User: The target is a putative manganese-dependent inorganic pyrophosphatase from Ruegeria.

Target sequence: MRVSDYMTRTVVSLTRDTEILRALHLMHEHDISNAPVVDEEGTLIGILSDRDCIRGVIQGTYHSEFAGLVSDFMSGEVETVGPDDGLIEATRRLMDLPHRLYPVVAGGDLVGVISRRDIISALTEKWQWSS

Starting binder: DDNWKIFVKSILFLLDLQEIVKDDPEQVKIVNEEAKEYLKELQKLADDDDVDVDFFRKVVKVFIKKLLKKLKENLKKKKQ

Backbone model:
């Protein structure tokens, strides 16, 4: 069982130049609490939470100022998994982390995401098939 | 801990248990049947943030105790 067998390949991502209010709206539209941040090459450069967006909006909007960019609030150190990683080993590592969505990275490039729901579906798959 | 973590830990335990009993078809059947019932009943609770963590932990414990009891009873029948 590999991460790539169960990851979501169609990824909602942000750029560093996305305004925080737009980022928050995008996350709300897609019902996600975190989004990876990529550069023009598709390289993973950070992760941003809806809570980070909310803090930025409150700080900026209060003073009638520009709320800031994704790059102003994103975390640059991101816990990731590889597409060739064993799913069970990856799950054991991810259980101690606070996020609900984890970027899948190959050679620095974002190639997918794996969610808590993806993990449950993968781990329970054998009980969905009679053999 | 949250409900998701408790649920995932229990699923990993079920996978380990299935490997332990892999050479006994009756015990494999018991584990698989109980795992299907467990998922049917508890998966929605694990995804529900409003479900109390201590309550969910107790429910998972009850299921695990029930499963282990069934496996123990199966072993006793084979010895008799």
């Amino acid at each position: 069982m590999r991460v790539s067998d169960y990851m979501t390949r169609t990824v909602v991502s942000l750029t560093r130049d996305t305004e925080i209010l737009r980022a928050l709206h995008l996350m709300h539209e897609h019902d996600i609490s975190n989004a990876p941040v990529v550069d023009e090459e598709g390289t993973l450069i950070g992760i941003l939470s809806d809570r980070d967006c909310i803090r930025g909006v409150i700080q900026g909007t209060y003073h009638s100022e520009f709320a800031g960019l994704v790059s102003d609030f994103m975390s640059g150190e991101v816990e990731t998994v590889g597409p060739d990683d064993g799913l069970i080993e990856a799950t054991r590592r991810l259980m101690d982390l606070p996020h609900r969505l984890y970027p899948v990275v190959a050679g620095g490039d974002l190639v997918g995401v794996i969610s808590r729901r993806d993990i449950i579906s993968a781990l329970t798959e054998k009980w969905q098939w009679s053999s | 801990d949250d409900n998701w973590k408790i649920f995932v830990k229990s699923i990993l335990f079920l996978l380990d248990l299935q490997e332990i009993v892999k050479d006994d078809p009756e015990q494999v059947k018991i584990v698989n049947e109980e795992a299907k019932e467990y998922l049917k009943e508890l998966q929605k609770l694990a995804d529900d943030d409003d479900v109390d963590v201590d309550f969910f932990r107790k429910v998972v414990k009850v299921f695990i105790k029930k499963l282990l009891k069934k496996l123990k009873e199966n072993l006793k029948k084979k010895k008799q």

Model: Every structure and outcome here is computed, and no binding has been measured.

User: The starting binder is our baseline. Its loop residue D49 forms a salt bridge with the target's R100. Will D49T let it engage the target more strongly?

Model: No, predicted binding is about as strong. T49 makes no steady target contact, so the salt bridge seems dispensable. The baseline stays.

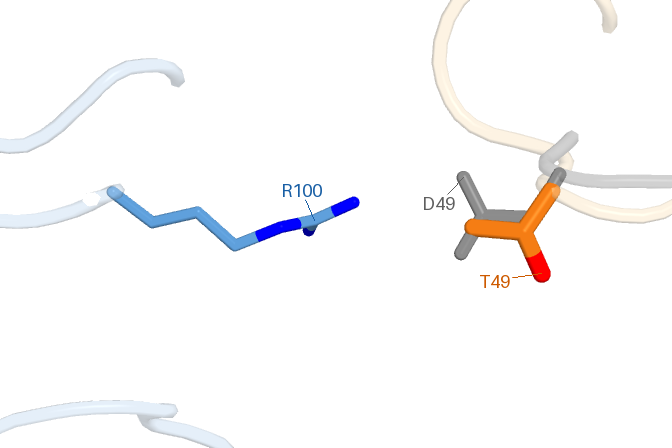
D49T beside the target's R100, with the old side chain gray, the new one orange and target residues blue. The close-ups each come from a single predicted structure, whose polar contacts are dashed; the description keeps to bonds found in a majority of the models.

User: The binder's D2, in a loop, pairs with target R116, while L14 in helix 1 rests on target W127. True or false: with D2E and L14F, it binds about as well as the baseline.

Model: False; predicted binding is far worse. The model cannot place this variant reliably, so there are no new contacts to interpret. Both side chains grow, and either might fit poorly.

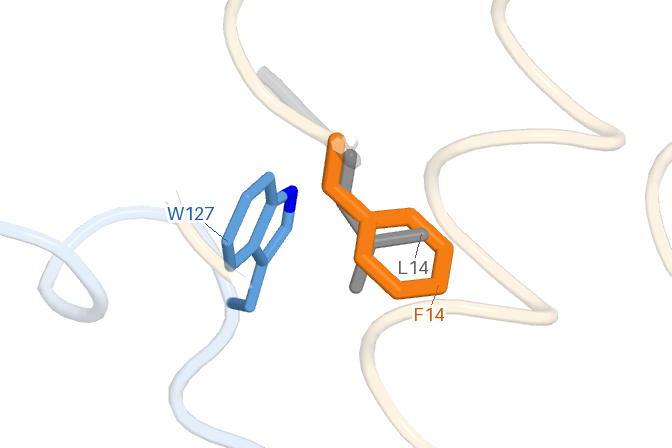
L14F beside the target's W127.

User: Would D2S with K5E make the binder better? D2 has that salt bridge, and K5 in helix 1 lies near the same target arginine, positive beside positive.

Model: Probably not; it looks worse in the prediction, with no trustworthy bound arrangement. Any relief of charge repulsion may be outweighed by losing the D2 bridge, but the two effects cannot be separated.

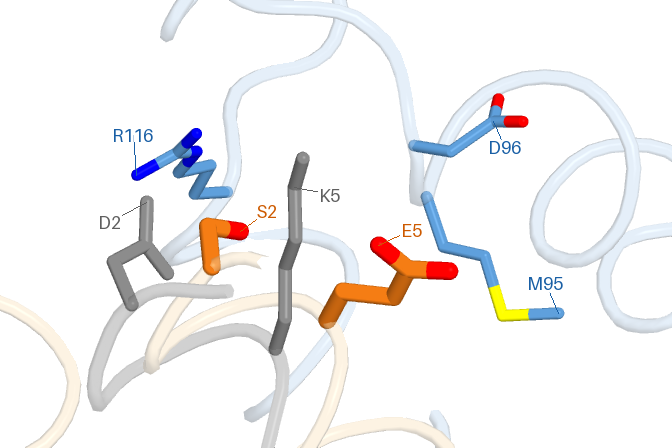
K5E and D2S near the target's M95, D96 and R116.

User: In helix 1, W4 packs against target M95, R116, I119 and I120 and hydrogen-bonds to the R116 backbone. Q18 touches and hydrogen-bonds to target K126. Would binding suffer with W4Y and Q18V?

Model: Yes, it is predicted to suffer. Y4 keeps only the packing with R116 and I120, V18 merely grazes target K126 and W127, and the binder's V8 leaves I120. Both hydrogen bonds vanish, so either change could contribute.

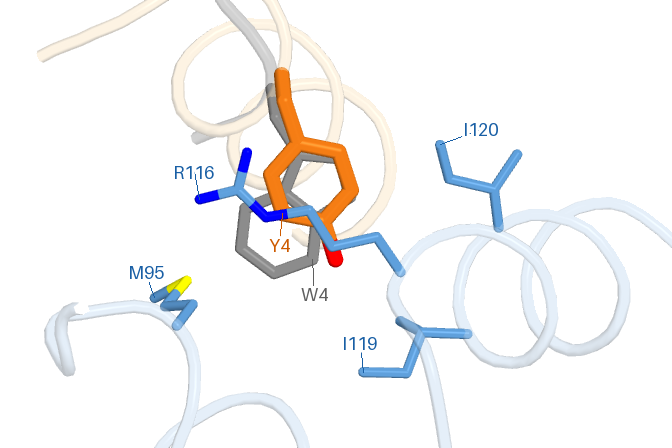
W4Y among the target's M95, R116, I119 and I120.

User: Will W4Y with Q18G, replacing those same partners of target R116 and K126, give stronger engagement?

Model: No, the model expects weaker binding and finds no dependable placement. Glycine has no side chain to reach K126 and tends to loosen helices, which may compound the loss of tryptophan.

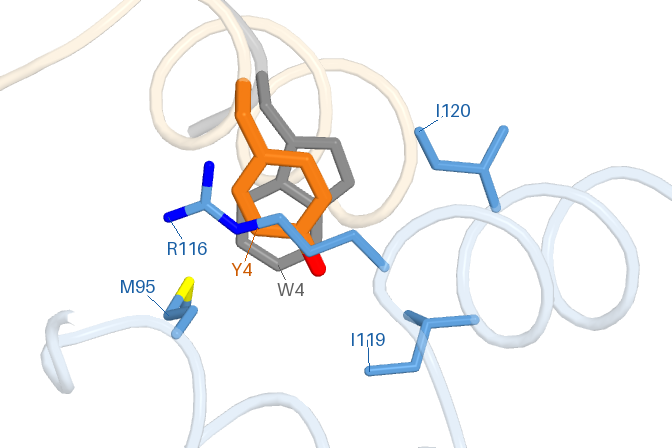
W4Y with the target's M95, R116, I119 and I120.

User: The binder's L12, in helix 1, lies against target R92, M95 and L123, and D2 pairs with R116. True or false: D2Y with L12W binds about as well as the baseline.

Model: False; computed binding is far worse, and the binder's position is uncertain. Tyrosine cannot form the salt bridge, and tryptophan may be too bulky for the leucine's space.

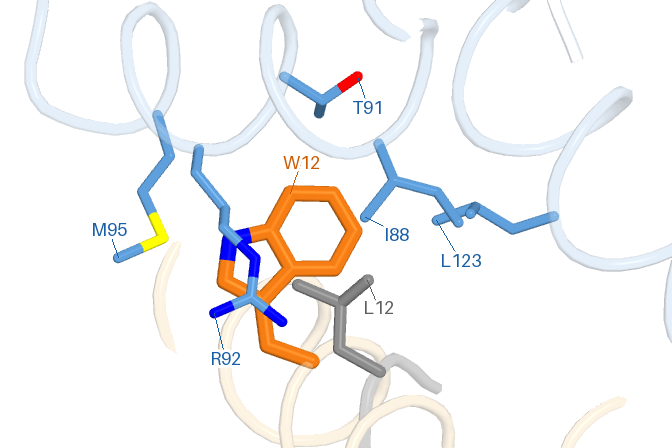
L12W near the target's I88, T91, R92, M95 and L123.

User: Would D16L with L39Y be an improvement? D16 in helix 1 only brushes target R92, while L39 in helix 2 packs against target T124 and W127.

Model: Probably not; the prediction is worse. L16 has no steady contact, and Y39 keeps both partners. The binder's K5 moves from target R116 to pair with D96, but its N32 loses packing against W127. Perhaps the larger ring disturbs that neighborhood, though D16L may matter too.

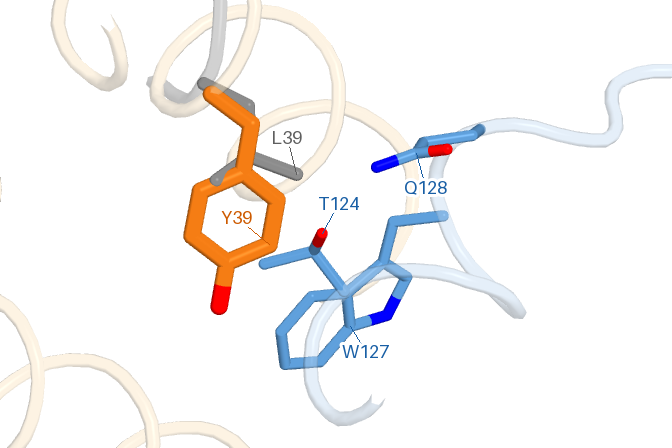
L39Y beside the target's T124, W127 and Q128.

User: F7 in helix 1 covers target I120, and L12 meets target R92, M95 and L123. Would F7D with L12W hurt binding?

Model: Yes, predicted binding suffers greatly, and no reliable complex emerges. Placing a charge against isoleucine is probably costly. Both pairings containing L12W fare very badly, which casts suspicion on it without isolating it.

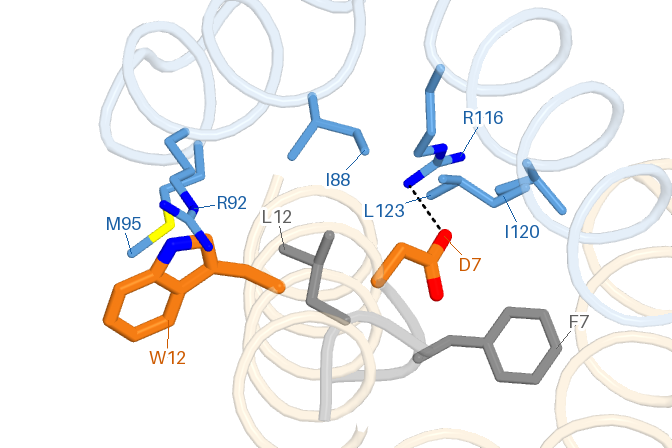
L12W and F7D near the target's I88, R92, M95, R116, I120 and L123.

User: The binder's L14 and A35 touch target W127 from helices 1 and 2. Will L14V with A35Y engage the target more strongly?

Model: No, less strongly, according to the model. Both still touch W127, but the binder's V8, I11 and L12 lose target I120, T124 and L123 respectively. Redistributing bulk around W127 may pull helix 1 out of its close fit.

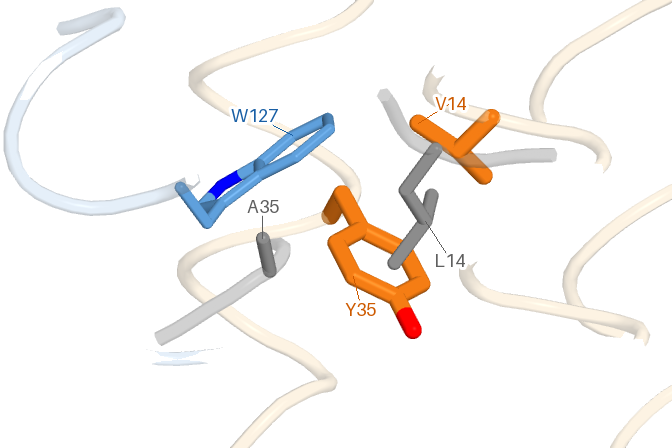
L14V and A35Y around the target's W127.

User: Take L39I alone, where the binder's leucine meets target T124 and W127. True or false: it binds about as well as the baseline.

Model: False; it is predicted to bind better and becomes the baseline. I39 keeps both partners. The binder's K5 leaves target R116 and settles against M95, while V8 loses I120. Isoleucine's branching may fit better and indirectly ease the charge repulsion, though the contacts give no decisive explanation.

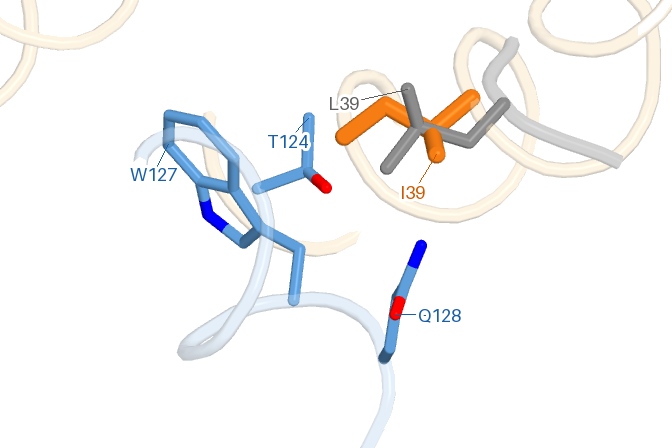
L39I beside the target's T124, W127 and Q128.

User: Would L15R with K36M make the binder better? L15 in helix 1 touches target K126 and W127, and K36 in helix 2 lies on W127.

Model: Probably not; it looks worse as modelled. R15 packs against target L123 and W127 and hydrogen-bonds to the L123 backbone, while M36 stays on W127. However, the binder's Q18 and Q43 lose hydrogen bonds to target K126 and Q128. A positive charge may be unwelcome near K126, though M36 could share responsibility.

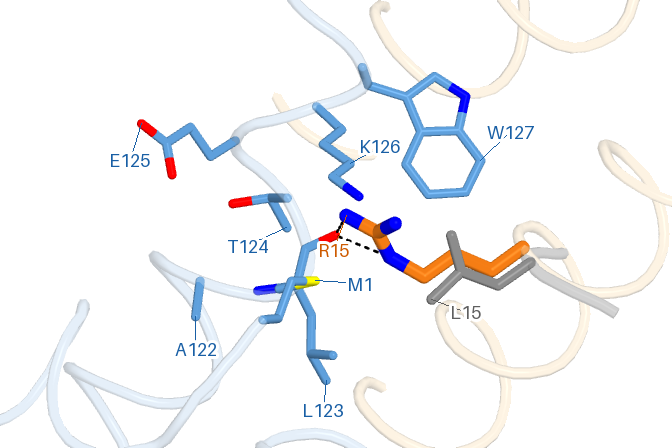
L15R near the target's M1 and residues A122 through W127.

User: In this baseline, D16 forms a salt bridge with target R92, and A46 in helix 2 has no steady target contact. Would binding suffer with D16E and A46W?

Model: No, predicted binding improves, and both changes join the baseline. W46 packs against target R116, R117 and I120, while E16 makes no steady contact. The binder's Q43 loses I120 and its D49 loses R100. Tryptophan's broad ring suits arginine side chains and isoleucine, so it plausibly drives the gain, although it is not tested alone.

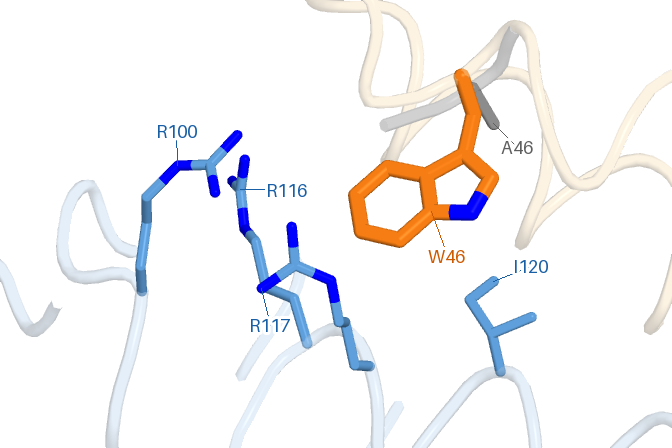
A46W near the target's R100, R116, R117 and I120.

User: Will W4F with E26S strengthen engagement? W4 still sits among target M95, R116, I119 and I120, while E26 in helix 2 has no steady target partner.

Model: No, binding is expected to weaken. F4 keeps all four packing partners but loses the hydrogen bond to the R116 backbone, a likely cost. S26 makes no steady contact, and the binder's K36 picks up target W129.

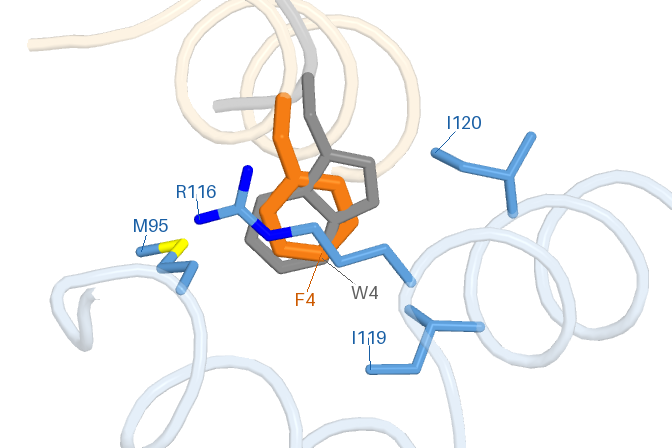
W4F among the target's M95, R116, I119 and I120.

User: Now W4F alone, replacing the ring that hydrogen-bonds to target R116. True or false: it binds about as well as the baseline.

Model: False; predicted binding is worse, so this change is enough by itself. The four packing partners remain, but phenylalanine is smaller and lacks tryptophan's ring NH. The site apparently rewards that donor, the larger surface, or both.

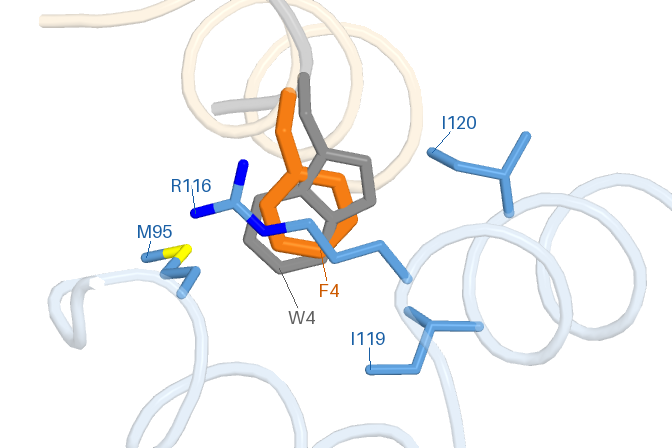
W4F alone, beside the target's M95, R116, I119 and I120.

User: Would W4F with K70I be better? W4 contacts the patch around target R116, whereas K70 in helix 3 has no steady target contact.

Model: Probably not; it is computed to be worse. F4 again packs without the hydrogen bond, and the binder's L12 loses target L123. I70 gains no partner, so it seems to offer nothing in compensation.

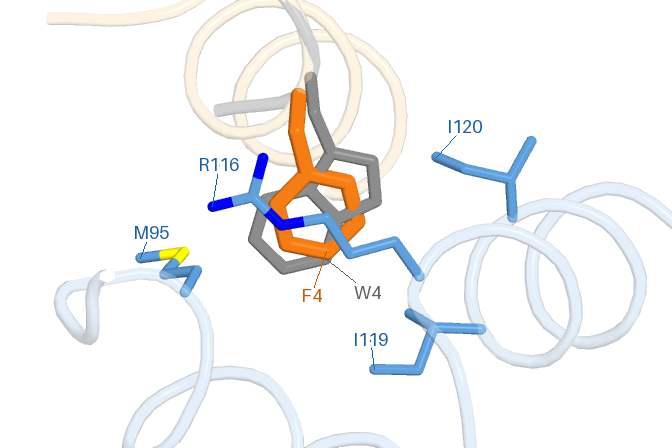
W4F with the target's M95, R116, I119 and I120.

User: W4 and Q18 hydrogen-bond to target R116 and K126 respectively. Would binding suffer with W4F and Q18R?

Model: Yes, severely in the prediction. F4 retains only its packing, while R18 lies against target W129 and hydrogen-bonds to the Q128 backbone. The binder shifts: its F7, V8 and L14 gain target T124, L123 and W129, while its I11, L12 and L14 lose T124, L123 and W127. The drop exceeds that of W4F alone, suggesting that the long, positive arginine adds harm by displacing helix 1.

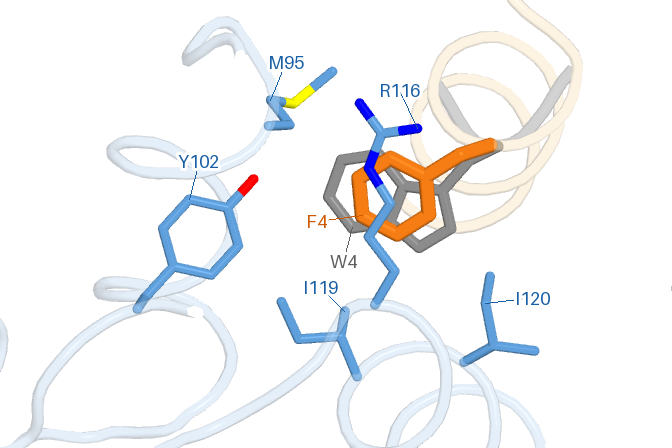
W4F near the target's M95, Y102, R116, I119 and I120.

User: In helix 1, I11 packs against target L123 and T124, and L15 against target K126 and W127. Will I11L with L15I engage the target more strongly?

Model: Yes, the model predicts stronger binding, and both changes are carried forward. L11 keeps its partners, I15 trades K126 for L123 while staying on W127, and the binder's L12 gains target I88. Size and hydrophobicity are unchanged, so a better match of shapes is the likely reason, with neither change separately creditable.

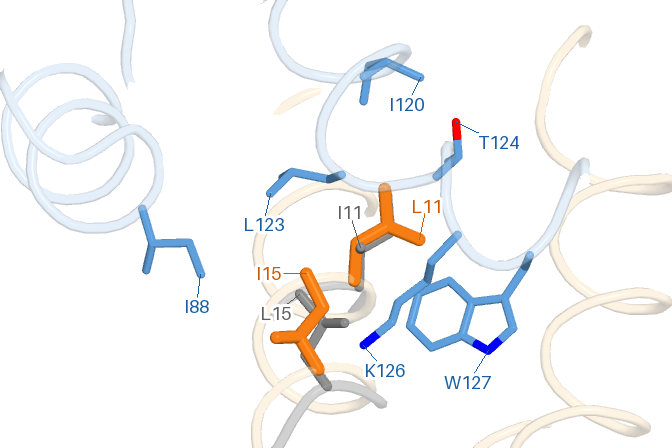
I11L and L15I near the target's I88, I120, L123, T124, K126 and W127.

User: In this baseline, W4 retains its four target partners and its bond to the R116 backbone. True or false: W4F now binds about equally well.

Model: False; predicted binding is worse. F4 keeps the packing without the bond, and the binder's I15 and W46 lose target L123 and R117. Tryptophan may help seat the wider interface.

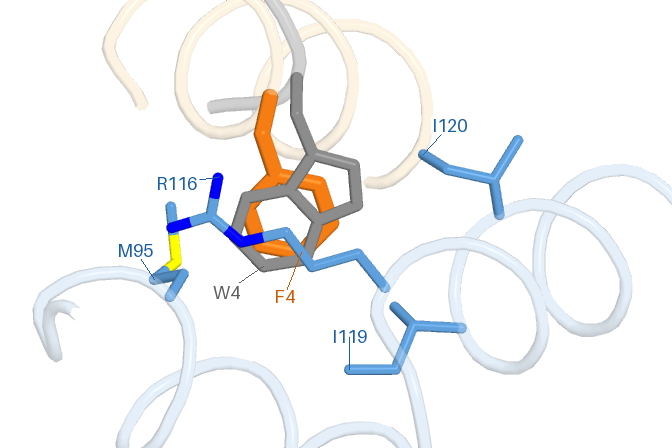
W4F beside the target's M95, R116, I119 and I120.

User: Would W4F with F63H make the binder better? W4 bonds to target R116, and F63 in helix 3 has no steady target contact.

Model: Probably not; the model rates it worse. F4 keeps its four partners but again lacks the hydrogen bond, which probably explains the drop. H63 makes no steady contact, and its own effect is unclear. The baseline stays.

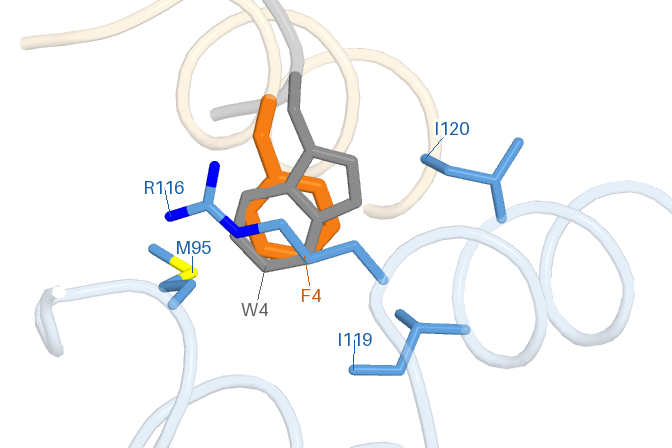
W4F among the target's M95, R116, I119 and I120.

User: Which design is best overall?

Model: The one carrying I11L, L15I, D16E, L39I and A46W. It is predicted to bind far better than the starting binder, with a confidently modelled interface.

Final binder: DDNWKIFVKSLLFLIELQEIVKDDPEQVKIVNEEAKEYIKELQKLWDDDDVDVDFFRKVVKVFIKKLLKKLKENLKKKKQ

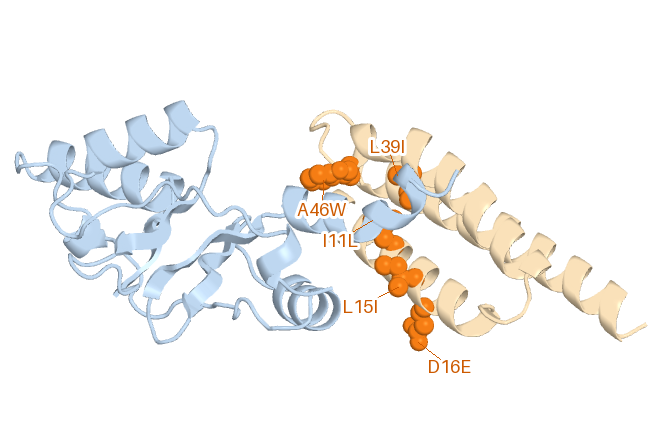
The final complex, with the target pale blue, the binder pale orange and side chains that differ from the start as orange spheres.

User: What does this target want from a binder?

Model: The predictions favor tryptophan at binder position 4, packing among target M95, R116, I119 and I120 and hydrogen-bonding to the R116 backbone. They also favor a design with a second tryptophan at 46, covering target R116, R117 and I120.

Along helix 1, they favor hydrophobic side chains with closely matched shapes: F7 on target I120, and V8, L11, L12 and I15 around target L123. The binder's L14, I15, N32, A35, K36 and I39 surround target W127, with N32 supplying a hydrogen bond and isoleucine preferred to leucine at 39.

For polar contacts, the best model keeps the binder's Q18 bonded to target K126 and pairs its D2, K5 and D47 with target R116, D96 and R117. The individual value of these is untested, and the D49 bridge appears expendable.

The clearest thing to avoid is a smaller ring at binder position 4. On evidence from paired changes, the predictions also discourage replacing D2 or Q18, putting large rings at 12, 14, 35 or 39, and introducing charges at 7 or 15.